Biochemist: The target is a VOC family protein from Bacteroidota, possibly just one domain of it, and the binder is a 115-residue nanobody.

Target sequence: MNLNHLNLTVPNVSTARSFFEKHFNFKCIDVKGDNLLVVLNDSNGFIFTLMSETFNKNGVSTYPQNFHFGFILNSKDEVNNLYKQLKEDGIHLEHEPSKIRNSFGFYFYFDNLFIEIGHYMTE

Starting nanobody: QVQLVESGGGLVQAGGSLRLSCAASGFDFSTRDMAWYRQAPGKEREWVAAIDSDGSFTKYADSVKGRFTISRDNAKNTVYLQMNSLKPEDTAVYYCYVYYKTRYWGQGTQVTVSA

Folding the sequences together gives this model.
């Protein structure tokens, strides 16, 4: 059994789509309306759906404190390279990658999303 | 600099109509979805209606369906809210909303509906 999909509301679907396509190798496989909803797919078949906050009857999206999701990379070098790439793209990055428990990584916000980047250390 | 300026509010009797306008500047208006919110005294700000960037899709809160119409004119960088069959419970400050790099709100325009 694998976690198959995630569905999140974001302030702007088109900017979120571009962000995940550019930095996390997602591919858009479906679009509803003029960026009301997009369905993204990663190389493993994970389905990531982004929905418009602007059309959400419940208003501006606020996730619970500490809500986050993350990406596990294959090496410390990949973590450092992604950090540089996000910084060059103007993403606000408060902390450089560092050891976090049994991982090497960092956290950041993209819009309303709190995101973890890490590499699990075997030793 | 992003600016949203609402106008068209006022005092109106129940059953009346008002048309709100939101003049937008400082961003690429024709590429952005727009929304109207409202806030009554002592209440949280609530979503009212939204329209996509080319005006082809609209959505409304249940409390205003059939009475309110959101529209836009991309040549004038303006979004509208036509409010018909107004009720005292529609009394609120009405805000225009856009996301462009961050969330932006207008200053609001007061709508007061008397019994």

What is the site like?

Structural biologist: It is mostly loops. The target's stretch from E53 to S61 meets the nanobody's CDRs and framework, flanked by target D34 and L36 near CDR2 and target P11 and N12 near CDR3. Numbering is sequential along each chain, with no antibody scheme. Every structure and binding effect here is computed, not measured. Each candidate is built on and compared with the reference, the best design so far.

Biochemist: How would you classify the candidate with A35L in CDR1 and F57A in CDR2?

Structural biologist: Strongly affinity-reducing in the prediction, with no reliable pose. Binder F57 rests against target L36 and F55, while binder A35 only grazes target T54. Alanine removes a hydrophobic ring and leucine may crowd the interface, but their effects can't be separated.

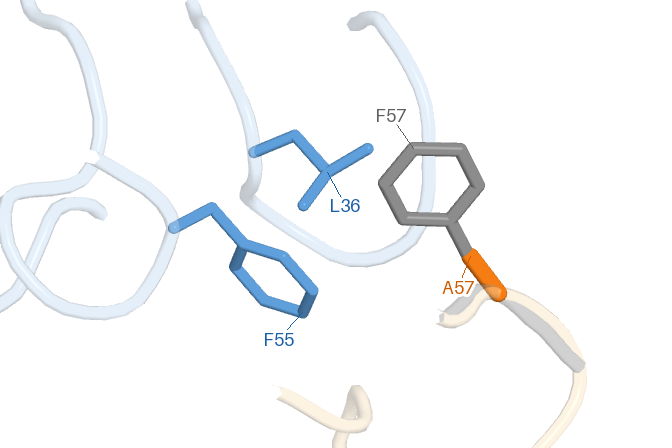
F57A overlaid on the reference pose near target L36 and F55, with the old side chain gray, the new one orange and target residues blue. These views use one predicted model apiece and draw its polar contacts as dashes; only those that persist from model to model count as bonds in the text.

Biochemist: What consequence do D33N in CDR1 and A50D in CDR2 have?

Structural biologist: Predicted binding becomes much weaker, and the complex is too uncertain to read. Both original residues lie against target T54 and F55. Burying an aspartate beside that phenylalanine could be costly, though the asparagine may contribute.

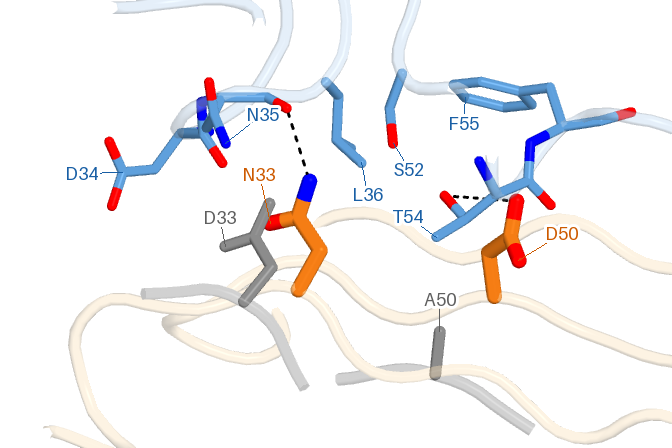
D33N and A50D beside target T54 and F55.

Biochemist: Does the nanobody bind better with A35K and, in CDR3, Y97K?

Structural biologist: No, it is predicted to bind far worse, without a credible pose. Binder Y97 hydrogen-bonds to target E53 and leans on target V60. Lysine lacks its ring, and the pair may put two charges where water can hardly reach them.

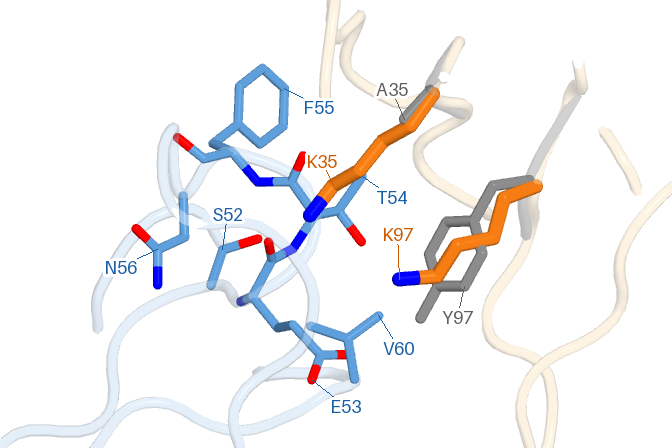
Y97K and A35K overlaid on the reference pose near target E53, T54 and V60.

Biochemist: Where do you place D33P with K59R in CDR2?

Structural biologist: Neutral, as modelled, so the reference stays. Proline keeps the aspartate's contacts with target T54 and F55, suggesting that charge is dispensable there. Arginine retains the lysine's hydrogen bond to the target's F55 backbone and reaches target L36, but its charge sits near the likewise positive target K57.

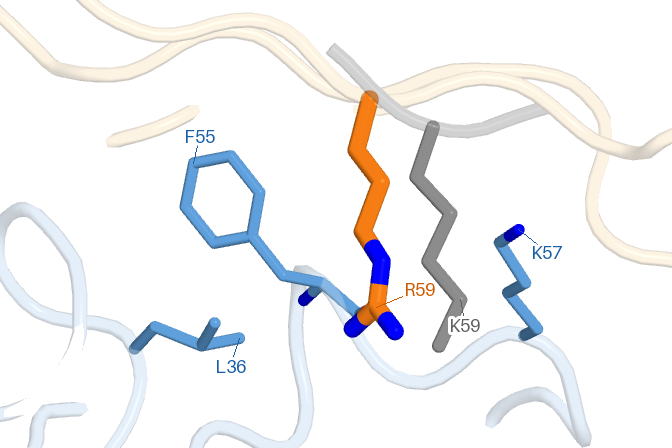
K59R with target L36, F55 and K57.

Biochemist: What follows from D54G in CDR2 and R103T in CDR3?

Structural biologist: Binding is expected to weaken. Glycine removes a negative charge near target D34 but makes no lasting contact. Binder R103 forms a salt bridge with target E53, touches target V60 and hydrogen-bonds to the target's S61 backbone, whereas threonine only brushes V60. Binder D62 also loses its salt bridge to target K57. These losses probably outweigh any relief from repulsion.

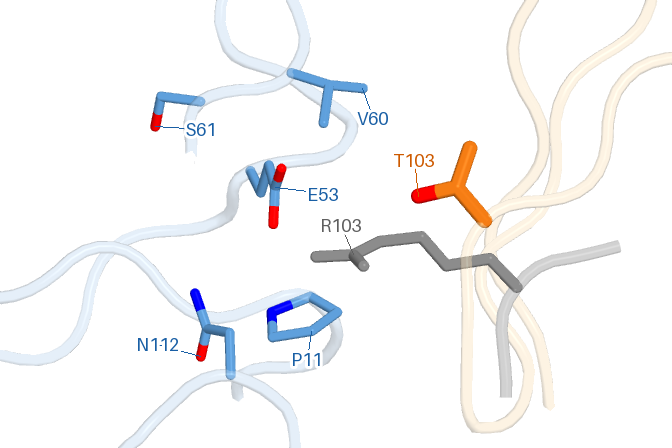
R103T with target E53, V60 and S61.

Biochemist: Is binding better with S53G in CDR2 and Y99S in CDR3?

Structural biologist: No, the prediction is worse. Binder position 53 has no stable contact either way. Binder Y99 covers target P11, N12 and D111 and hydrogen-bonds to the last. Serine keeps only P11 and adds a bond to target E53, while binder K59 loses its backbone bond. The missing ring is a plausible cause.

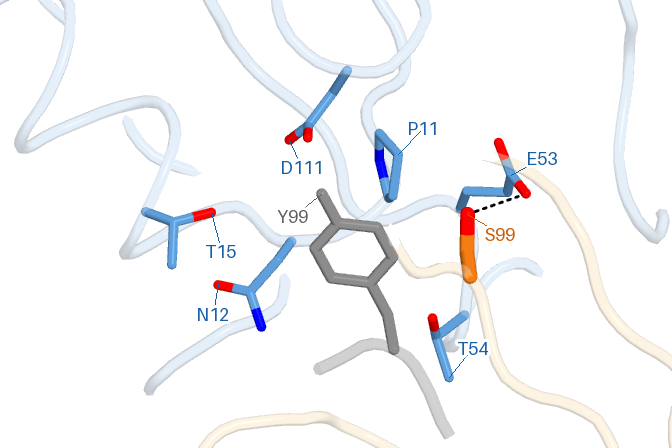
Y99S with target P11, N12, E53 and D111.

Biochemist: How do you class R32H in CDR1 together with K59R?

Structural biologist: Computationally neutral, so neither is kept. Binder R32 only skims target N12 and T15, and histidine has no consistent contact. Arginine again preserves the lysine's contacts with target F55 and K57, so either long, basic residue appears to serve.

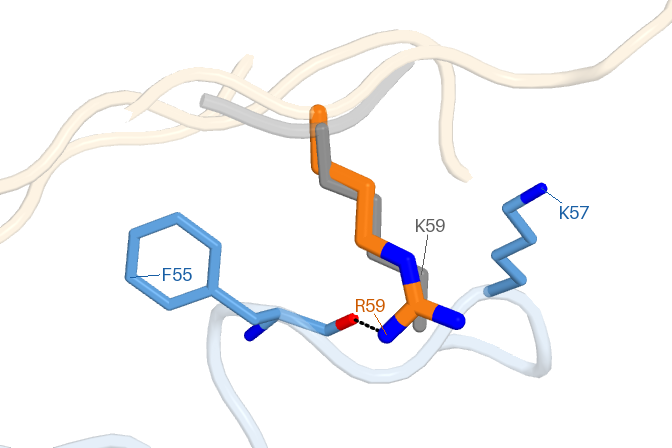
K59R with target F55 and K57.

Biochemist: What do D33E and D54T do to binding?

Structural biologist: Predicted binding becomes stronger, and this candidate becomes the reference. Glutamate, one carbon longer than aspartate, still lies against target T54 and F55 and adds hydrogen bonds to target S52 and T54. The new threonine only lightly touches target D34, but it no longer sets one acid against another. Either edit, or both, could supply the gain.

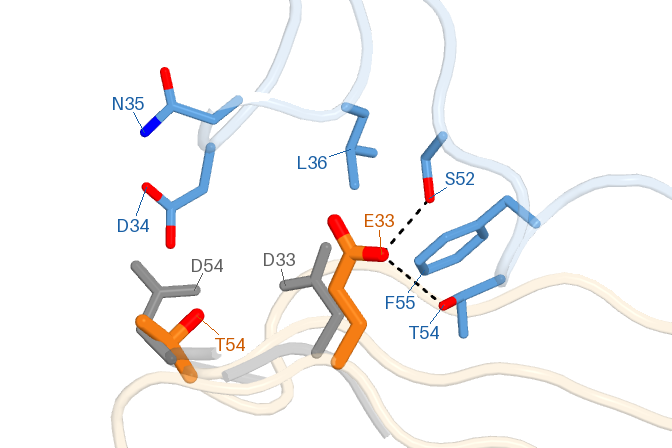
D33E and D54T with target D34, S52, T54 and F55.

Biochemist: Does it bind better with E33Y and, in CDR2, D52N?

Structural biologist: No, far worse in the prediction, and no dependable pose emerges. Binder D52 touches target F55 and sits near the acidic target D34, so neutralizing it looks harmless. Tyrosine, however, replaces the hydrogen-bonding glutamate with a ring that may not fit. That makes it the likelier cause, though it isn't isolated.

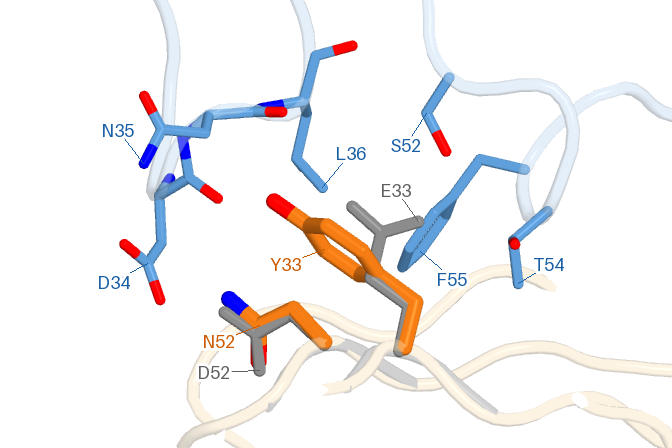
E33Y and D52N overlaid on the reference pose near target D34, S52, T54 and F55.

Biochemist: Which class does E33I with A50V fall into?

Structural biologist: Strongly affinity-reducing as computed, with no trustworthy placement. Isoleucine cannot make the glutamate's hydrogen bonds, and both new side chains branch close to the backbone. They may be too wide for the space against target T54 and F55.

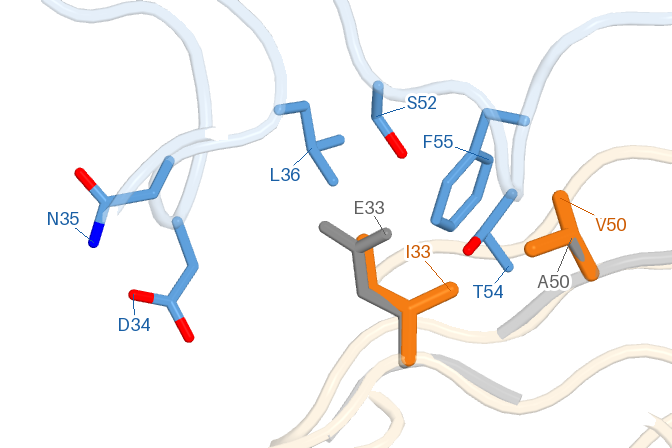
E33I and A50V overlaid on the reference pose near target S52, T54 and F55.

Biochemist: What is the consequence of F57P and Y97H?

Structural biologist: Modelled binding becomes much weaker, and the pose is unresolved. Binder F57 contacts target L36 in this reference, and proline both removes its aromatic ring and constrains the backbone. Histidine is shorter than tyrosine and may not span target E53 and V60. Either could be responsible.

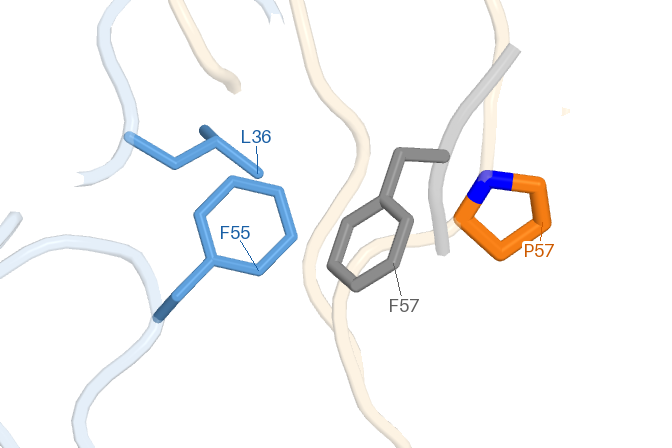
F57P overlaid on the reference pose near target L36 and F55.

Biochemist: Do I51V and T54S, both in CDR2, improve binding?

Structural biologist: No, it is predicted to be about the same, and the reference stands. Each edit trims one carbon from a marginal contact. Binder position 51 grazes target F55, and binder position 54 grazes target D34, both before and after.

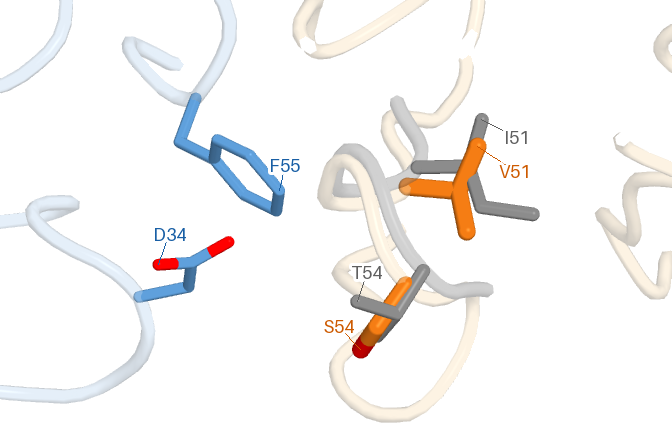
I51V and T54S with target D34 and F55.

Biochemist: How would you classify S53N with Y99S?

Structural biologist: Affinity-reducing, by the prediction. In this reference binder S53 hydrogen-bonds to target D34, which asparagine hardly touches. Serine at binder position 99 bonds to the target's P11 backbone but gives up target N12 and D111, and binder E33 loses its bond to target T54. Both candidates with Y99S decline, which suggests the ring matters, though each has a second edit.

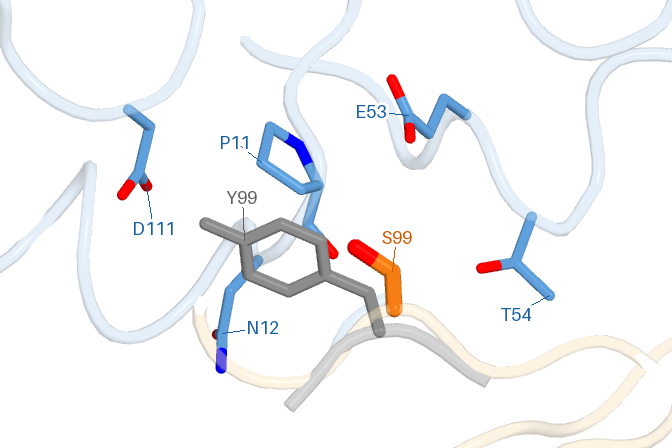
Y99S with target P11, N12 and D111.

Biochemist: What happens to binding with Y97K and Y99R?

Structural biologist: It is expected to become much weaker, with no convincing pose. Positive charges might seem suited to target E53 and D111, but the two tyrosines also lie against target V60 and P11. Flexible, charged side chains may be poor substitutes for those rings.

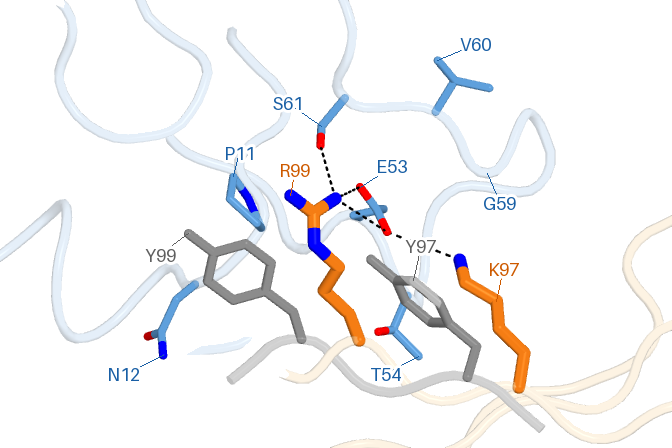
Y97K and Y99R near target P11, N12, E53 and V60.

Biochemist: Does the nanobody bind better with R32G and R103K?

Structural biologist: No, it is modelled as far worse and finds no secure pose. Binder R32 has only glancing contact with target P11 and N12, and lysine keeps the charge that binder R103 offers target E53, so the contacts don't explain so large a drop. Glycine may loosen CDR1, or the salt bridge may need arginine's broader head group.

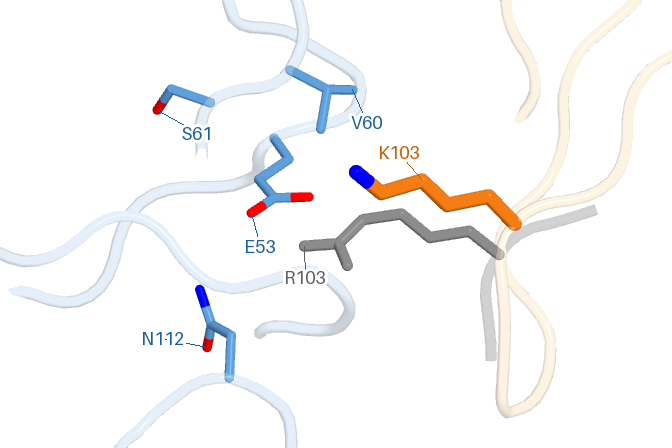
R103K near target E53, V60 and S61.

Biochemist: What is the verdict on D52S with Y99F?

Structural biologist: Affinity-enhancing in the prediction, so both edits enter the reference. Serine trades the aspartate's contact with target F55, and its likely repulsion from target D34, for a hydrogen bond to D34. Binder T54 now bonds to that acid through side chain and backbone, and binder F57 touches it too. Phenylalanine stays on target P11 and N12 while losing the bond to target D111, which therefore seems dispensable. The contacts point to the serine, but neither edit appears alone.

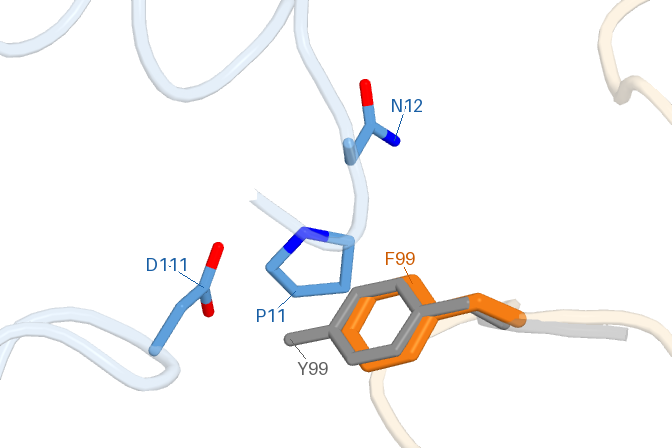
Y99F with target P11, N12 and D111.

Biochemist: What effect do R32S and T54R have?

Structural biologist: Predicted binding becomes weaker. In this reference binder R32 hydrogen-bonds to the target's P11 backbone and touches target N12, and serine does neither. Arginine at binder position 54 scarcely meets target D34, losing the threonine's hydrogen bonds. An opposite charge apparently helps little without the right geometry.

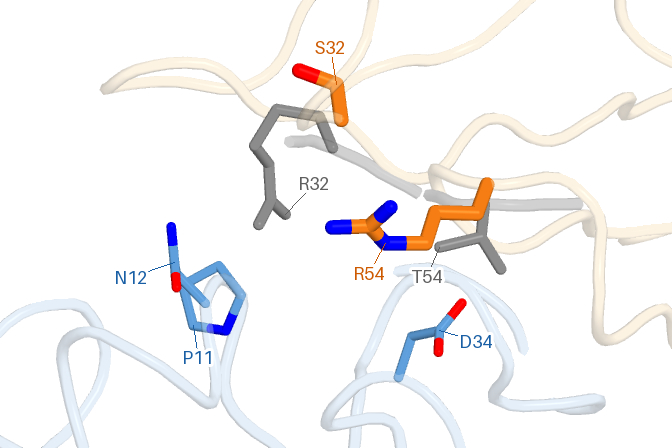
R32S and T54R with target P11, N12 and D34.

Biochemist: Which design is best overall?

Structural biologist: The one carrying D33E, D52S, D54T and Y99F. It is predicted to bind far better than the start, although confidence in its interface is only moderate.

Final nanobody: QVQLVESGGGLVQAGGSLRLSCAASGFDFSTREMAWYRQAPGKEREWVAAISSTGSFTKYADSVKGRFTISRDNAKNTVYLQMNSLKPEDTAVYYCYVFYKTRYWGQGTQVTVSA

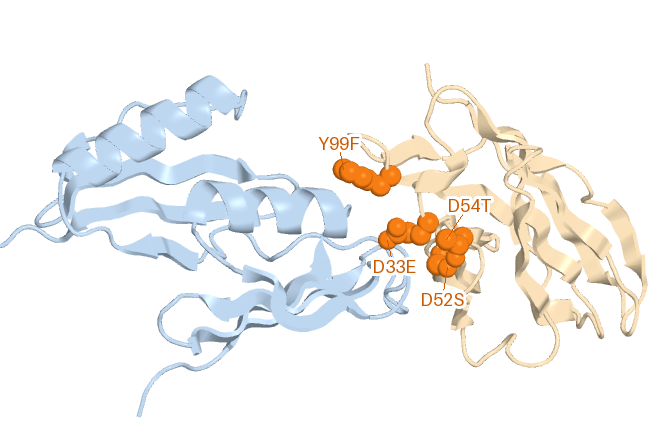
The final complex, with the target pale blue, the nanobody pale orange and the side chains that differ from the start as orange spheres.

Biochemist: What does this target want from a binder?

Structural biologist: Around target T54 and F55, the predictions favor a glutamate at binder position 33 that reaches target S52, a small alanine at 50, and lysine or arginine at 59. Facing target D34, they favor small, neutral hydrogen-bond donors, namely serine at binder position 52 and threonine at 54.

They also favor aromatic rings on the binder: F57 against target L36, Y97 against target E53 and V60, and F99 against target P11 and N12. Binder R103 pairs with target E53, and binder R32 reaches the target's P11 backbone. The framework's Y37, W47, D62 and W105 hold the target's T54 to V60 stretch, though none is varied here.

Since the edits come in pairs, the cautions are inferences. The predictions argue against acids facing target D34, added bulk or charge at binder positions 35 and 50, tyrosine or isoleucine at 33, shortening the arginines at 32 and 103 to very small residues, and giving up the rings at 57, 97 and 99.